# Mutating a nanobody against a CHC2 zinc finger protein

The target is a zinc finger CHC2-type domain-containing protein from Pseudomonadota.

Target sequence: MKKAHPTLGKHRNTNTDKPKKFGLNRALLPDPIEYLNARGYAVKGRGEWREMICPFHDDSTPSLRINSRKGCFKCMACEAKGGDLIAFHQLLTGKSFIEACKDLGAWENDK

Starting nanobody, numbered sequentially along the chain: EVQLVESGGGLVQPGGSLRLSCAASGSTFGINLKAWYRQAPGKGRELVAGISIIGDTKYADSVKGRFTISRDNAKNTLYLQMNSLRPEDTAVYYCAFRRRLSVGEEPEYYWGQGTLVTVSS

A model of the two together, with the target as the first chain:
Amino acid sequence: MKKAHPTLGKHRNTNTDKPKKFGLNRALLPDPIEYLNARGYAVKGRGEWREMICPFHDDSTPSLRINSRKGCFKCMACEAKGGDLIAFHQLLTGKSFIEACKDLGAWENDK
Amino acid sequence: EVQLVESGGGLVQPGGSLRLSCAASGSTFGINLKAWYRQAPGKGRELVAGISIIGDTKYADSVKGRFTISRDNAKNTLYLQMNSLRPEDTAVYYCAFRRRLSVGEEPEYYWGQGTLVTVSS
């Protein structure tokens, strides 16, 4: 049974292999579901939008919706939200954008 | 709104140990970082230790190896175990919870009243 889908905004669709500057390369971001499973989150559902127990508030029922392709998310209970997996990781870890990109293996730096 | 109350401060000799506690009450919606800060006389407030939602910790260089941050989520309590205390650790220690529901929003910090730690012969 599907719940109402939050509109999390549009993700930038990056389909080029030639980055225009050093830094974030979205093609190197991990799959959002693999990311979540590796961290012990039980992700439910089978469609593009999945459900899980929200890590951003204390709840025993699945209240967070997360997109399996882009990692955008919204908690229907506490309203935590973000537009991609980077934002999700930042809220979990408290890290800056650059640190989160490096954690996710998506920061290109030749040095 | 979350309310934070620190305890466990006091006078201790160099080399001694103290365990600080921070009891949280009220709503913890959106708290994504829990931390201890300290402020020595005449100085600014500085981060001592932090712990993320997933349990990742960070420490100021001056306390690494001596201090340990931990938490008990069932009791809504944050701890700071302070070992091998030195006179320069003398400060008021503050518990802080950071609330952030989106990276596009400014974070909101909640602070305790502080607990004094004095390390002196």

All structures and binding effects here are model predictions, and experiments might show something different.

## CDR3 and CDR1 around the target's Cys78 and Lys81

Would S102G, in CDR3, make the nanobody's predicted binding worse or better? Worse. The binder's Ser102 only grazes the target's Lys81 and Leu91, yet with glycine the model cannot place the binder reliably. Glycine may leave the loop too flexible, so we keep serine.

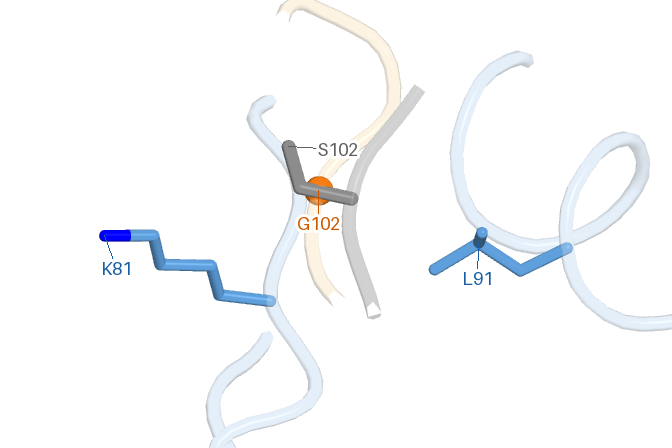
S102G beside the target's Lys81 and Leu91, with the old side chain gray, the new one orange and target residues blue. These views use one predicted model apiece and draw its polar contacts as dashes; a bond that most other predictions lack is treated as absent in the text.

Is F29S, in CDR1, a neutral change for predicted binding? No, it's beneficial. The binder's Phe29 rests against the target's His57 and Cys78, whereas serine just brushes those residues and Phe56. Less contact does better, perhaps because the ring crowds this spot. The F29S variant becomes the working design, the best so far and the base for further mutations.

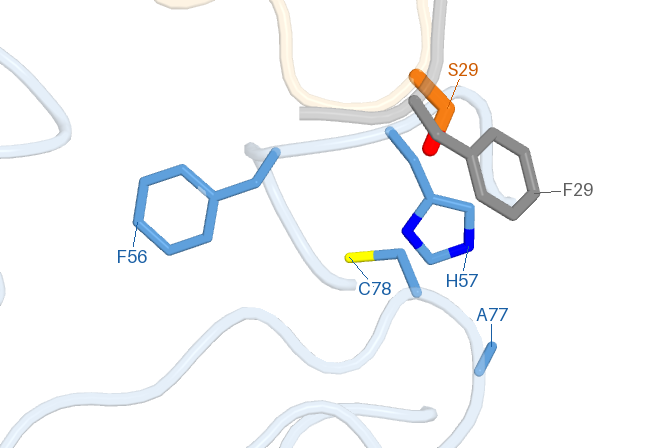
F29S with the target's Phe56, His57, Ala77 and Cys78.

Is the predicted effect of L101A on affinity positive, negative or null? Strongly negative. In CDR3, Leu101 lies against the target's Ala80 and forms a backbone hydrogen bond with Lys81. Alanine leaves no dependable model of the complex, suggesting that the side chain helps hold this stretch in place.

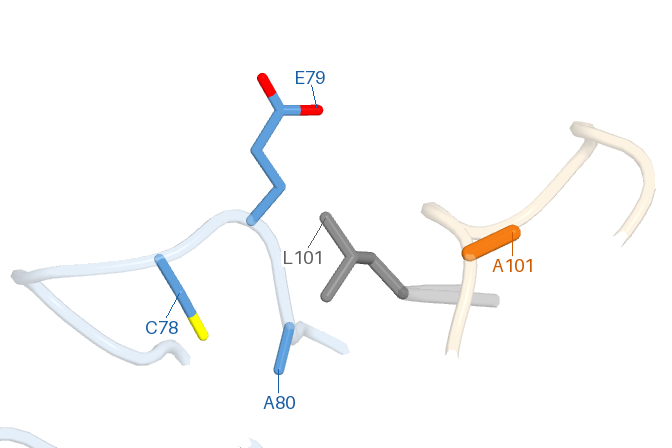
L101A near the target's Cys78, Glu79 and Ala80.

## CDR2 at Leu92 and Thr93, and CDR1 at Cys78

If we swap in S52W, does the modelled binder hold on any differently? Yes, it loses much of its hold. The binder's small Ser52 nestles against Thr93, in a target helix. With tryptophan the binding arrangement becomes uncertain, probably because the ring has nowhere to fit.

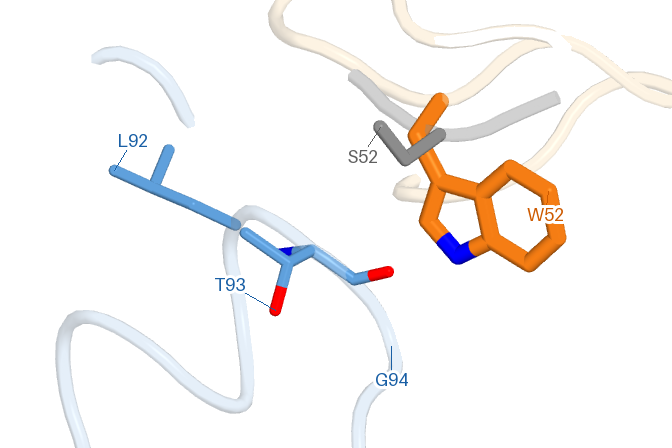
S52W beside the target's Leu92, Thr93 and Gly94.

Would I53V be expected to weaken binding or strengthen it? Weaken it. The binder's Ile53 touches the target's Phe56 and Leu92 and hydrogen bonds to Leu92, backbone to backbone. Valine keeps both Leu92 interactions but trades Phe56 for Pro55. Isoleucine's extra carbon seems useful for reaching the aromatic ring.

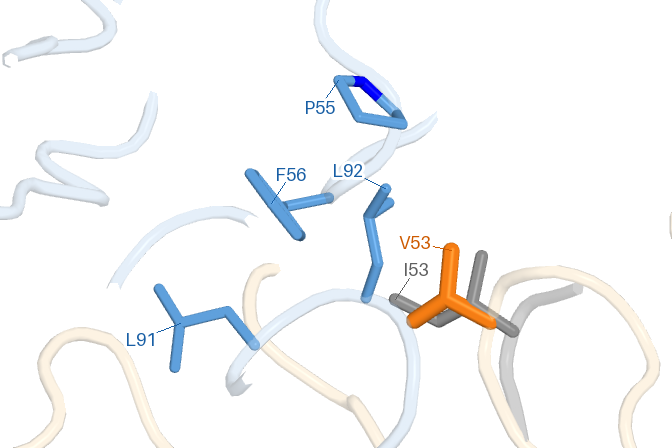
I53V among the target's Pro55, Phe56, Leu91 and Leu92.

Is S29Y neutral as far as computed binding goes? No, it's detrimental. Where the binder's serine skims the surface, tyrosine presses against the target's Cys78 and hydrogen bonds to the backbone of Ala77 and Cys78. That looks attractive, but both aromatic residues have now fared worse than serine, hinting that bulk costs more here than the contacts repay.

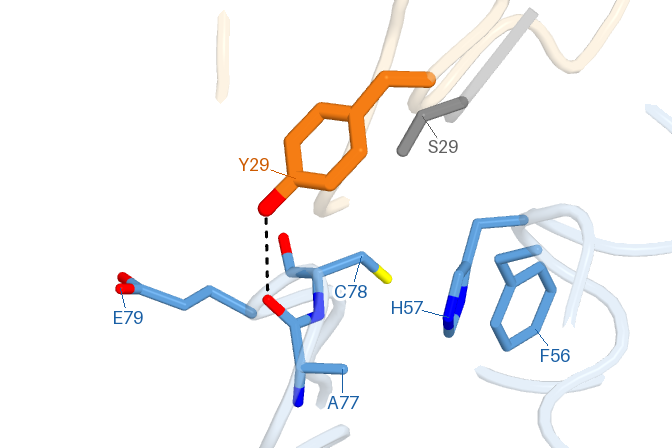
S29Y with the target's Phe56, His57, Ala77, Cys78 and Glu79.

What does S52L do to predicted affinity? It lowers it sharply. Serine's fit against the target's Thr93 gives way to a complex the model cannot settle on. Leucine is smaller than tryptophan but apparently still too large.

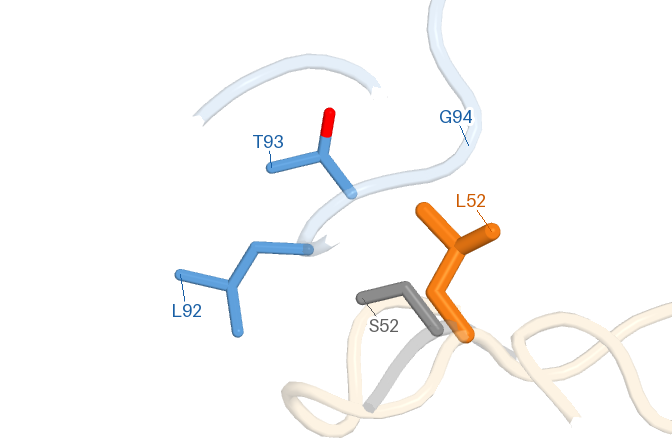
S52L near the target's Leu92, Thr93 and Gly94.

## CDR3 along the Cys78 to Lys81 loop and at Leu91

With L101Y swapped in, does the predicted grip change? Yes, it holds on better. Tyrosine retains leucine's contact with the target's Ala80 and the backbone bond to Lys81, and extends across Cys78 and Glu79. A broad, flat ring plausibly covers this loop more fully. L101Y joins F29S in the working design.

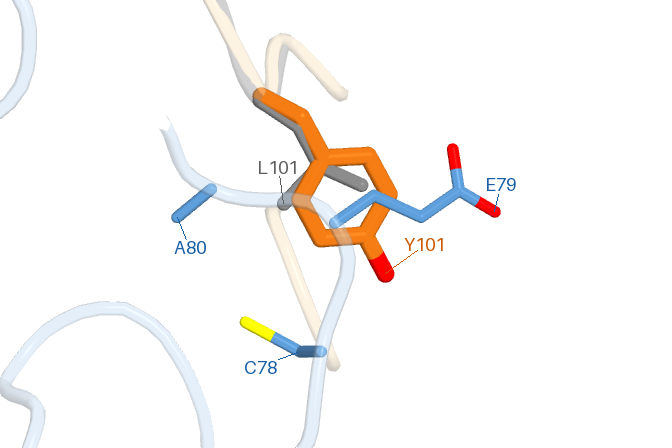
L101Y against the target's Cys78, Glu79 and Ala80.

Would Y101T make the modelled binder worse or better? Far worse. Threonine still meets the target's Glu79 and Ala80 and keeps the Lys81 bond, but no longer reaches Cys78. As with alanine, a short side chain seems to cover too little.

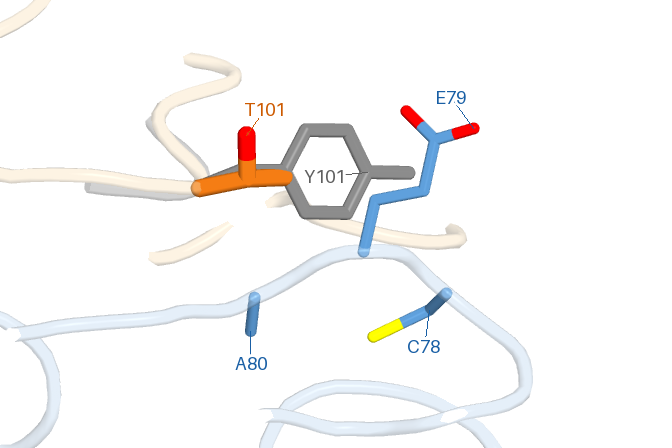
Y101T alongside the target's Cys78, Glu79 and Ala80.

Is R100Q, next door in CDR3, neutral for predicted binding? No, it helps. Arginine and glutamine both lean on the target's Leu91, so the contacts do not explain the gain. A neutral side chain may sit more comfortably by a hydrophobic residue on this lysine-rich target. The working design now carries F29S, L101Y and R100Q.

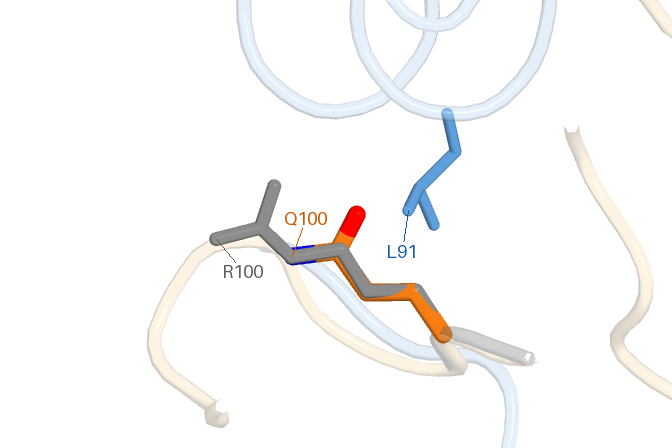
R100Q next to the target's Leu91.

## CDR2 and CDR3 around the Ala87 to Thr93 helix

In this background, is the computed effect of I53V positive, negative or null? Negative again. Valine still touches the target's Leu92 but loses Phe56 and the backbone bond to Leu92. The binder's Asn32 also drops its hydrogen bond to the Leu91 backbone, so this small trim may unsettle neighboring contacts.

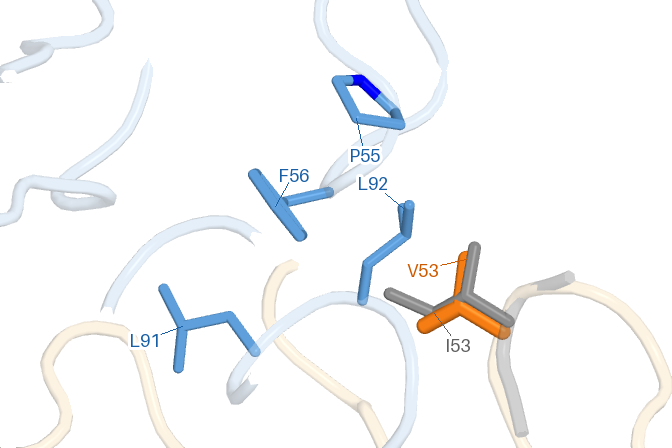
I53V with the target's Pro55, Phe56, Leu91 and Leu92.

If we swap in S102Q, is the binder expected to hold on any differently? Not really. Glutamine settles against the target's Lys81, where serine only skirts Lys81 and Leu91, but the closer contact brings no clear benefit. Ser102 stays.

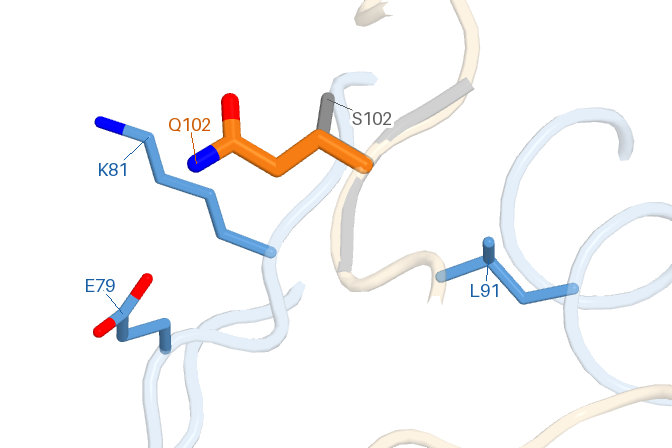
S102Q near the target's Glu79, Lys81 and Leu91.

Would S52R leave predicted binding worse or better? Much worse. Arginine maintains serine's contact with the target's Thr93 and adds a hydrogen bond to its backbone. That bond apparently cannot pay for fitting a long, charged side chain here.

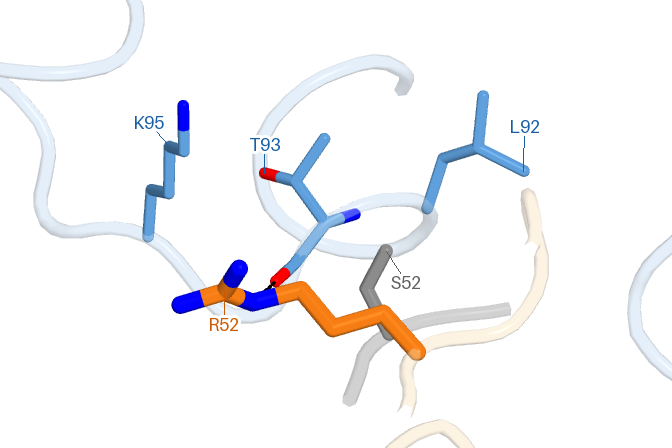
S52R beside the target's Leu92, Thr93 and Lys95.

Is V103D, in CDR3, a neutral change in the model? No, it's highly detrimental. The binder's Val103 sits against Ala87, Gln90 and Leu91 on the target's helix. Aspartate retains only Ala87, although the binder's Ser102 gains contact with Lys81. A charge is probably poorly suited to this largely nonpolar patch.

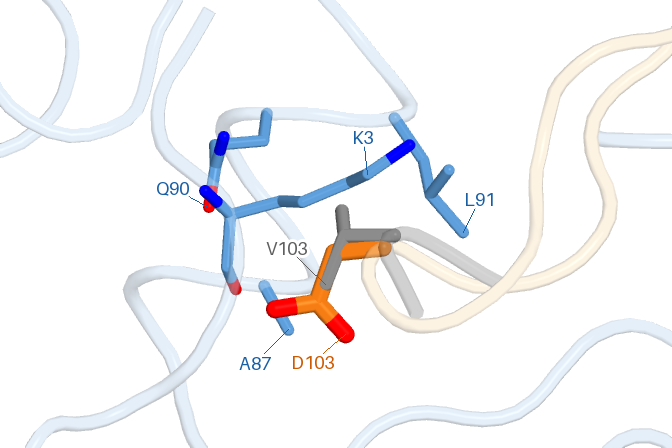
V103D with the target's Lys3, Ala87, Gln90 and Leu91.

Does S52T have a positive, negative or null effect on predicted affinity? Negative, though milder than the larger replacements. Threonine touches the target's Thr93 as serine does, and the binder's Ser102 draws closer to Lys81. No lost contact explains the drop, but even one extra methyl group may crowd the site.

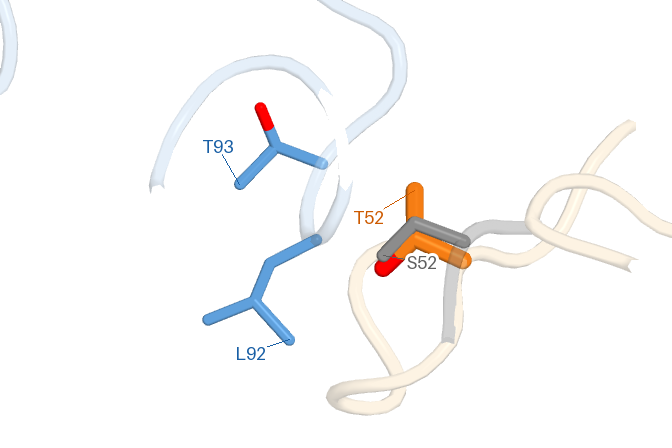
S52T against the target's Leu92 and Thr93.

## The target loops at Glu79 and Lys95, and the helix end at Thr93

With Y101N swapped in, does the modelled hold change? Yes, it loosens. Asparagine touches and hydrogen bonds to the target's Glu79 and preserves the Lys81 backbone bond, but gives up tyrosine's contacts with Cys78 and Ala80. The new bond may explain why it suffers less than threonine, though the ring's coverage still seems worth more.

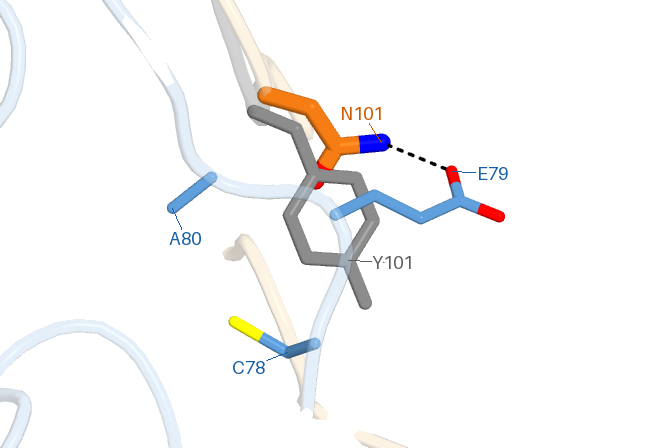
Y101N by the target's Cys78, Glu79 and Ala80.

Would S52M be predicted to help or hurt binding? Hurt it, badly. Methionine still meets the target's Thr93, but the binder's Val103 loses contact with Leu91. Even a flexible side chain may force the nanobody to shift if it is much larger than serine.

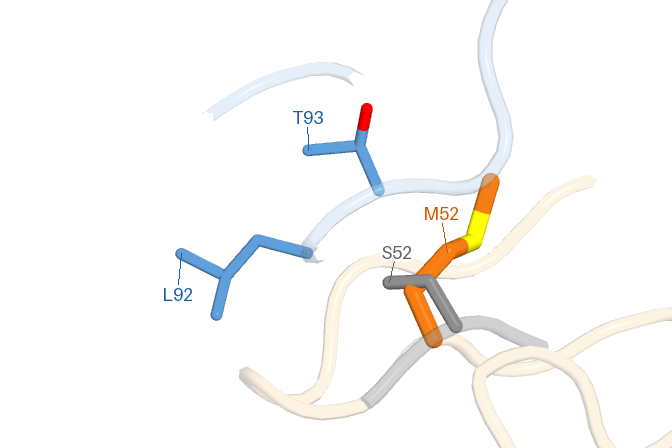
S52M next to the target's Leu92 and Thr93.

Is D56Q, in CDR2, neutral for computed binding? No, it's detrimental. The binder's Asp56 and its glutamine replacement both make only glancing contact with the target's Thr93 and Lys95. The contacts leave the result unexplained, though losing a negative charge near Lys95 could matter. Asp56 stays.

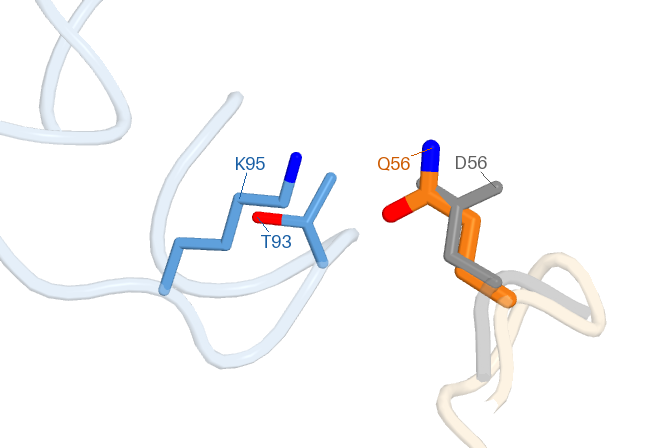
D56Q near the target's Thr93 and Lys95.

## The whole interface

The best design carries F29S, R100Q and L101Y. Its predicted binding is far better than the starting nanobody's, and its interface is modelled with confidence.

Final sequence: EVQLVESGGGLVQPGGSLRLSCAASGSTSGINLKAWYRQAPGKGRELVAGISIIGDTKYADSVKGRFTISRDNAKNTLYLQMNSLRPEDTAVYYCAFRRQYSVGEEPEYYWGQGTLVTVSS

It also shows hydrogen bonds absent from the starting model, linking the binder's Gly30 to the backbone of the target's Phe56, and the binder's Arg98 to the backbone of Gly94. Neither can be credited to a particular mutation.

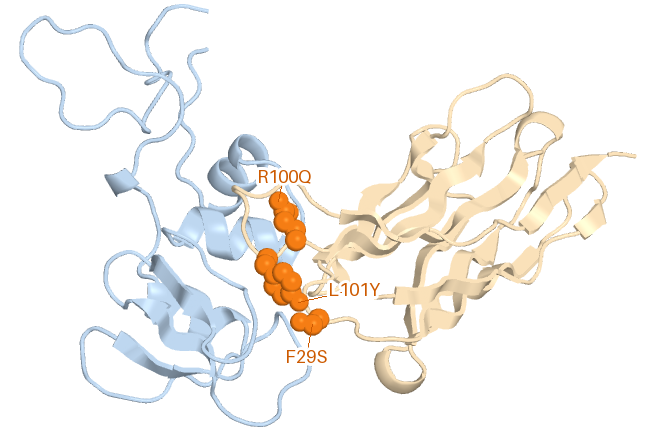
The final complex, with the target pale blue, the binder pale orange and the mutated side chains as orange spheres.

## What this target wants from a binder

The predictions favor a binder that grips both the target's Ala87 to Thr93 helix and its Cys78 to Lys81 loop. On the helix, they favor the binder's nonpolar Val103 over aspartate and neutral Gln100 over arginine. Ile53 spans the target's Leu92 and Phe56, supported by the binder's Ile54 and Asn32. Along the loop, binder position 101 does best with a broad side chain, tyrosine among those tried, alongside its backbone bond to Lys81.

Elsewhere the predictions favor small residues: serine at binder position 52, where every larger replacement fares worse, and serine over aromatics at 29. They also favor keeping Asp56, and serine or glutamine at 102. The changes to avoid are bulk at 52 or 29, a shorter side chain at 53 or 101, glycine at 102 and a negative charge at 103. An added hydrogen bond does not make up for a poor fit in any of these models.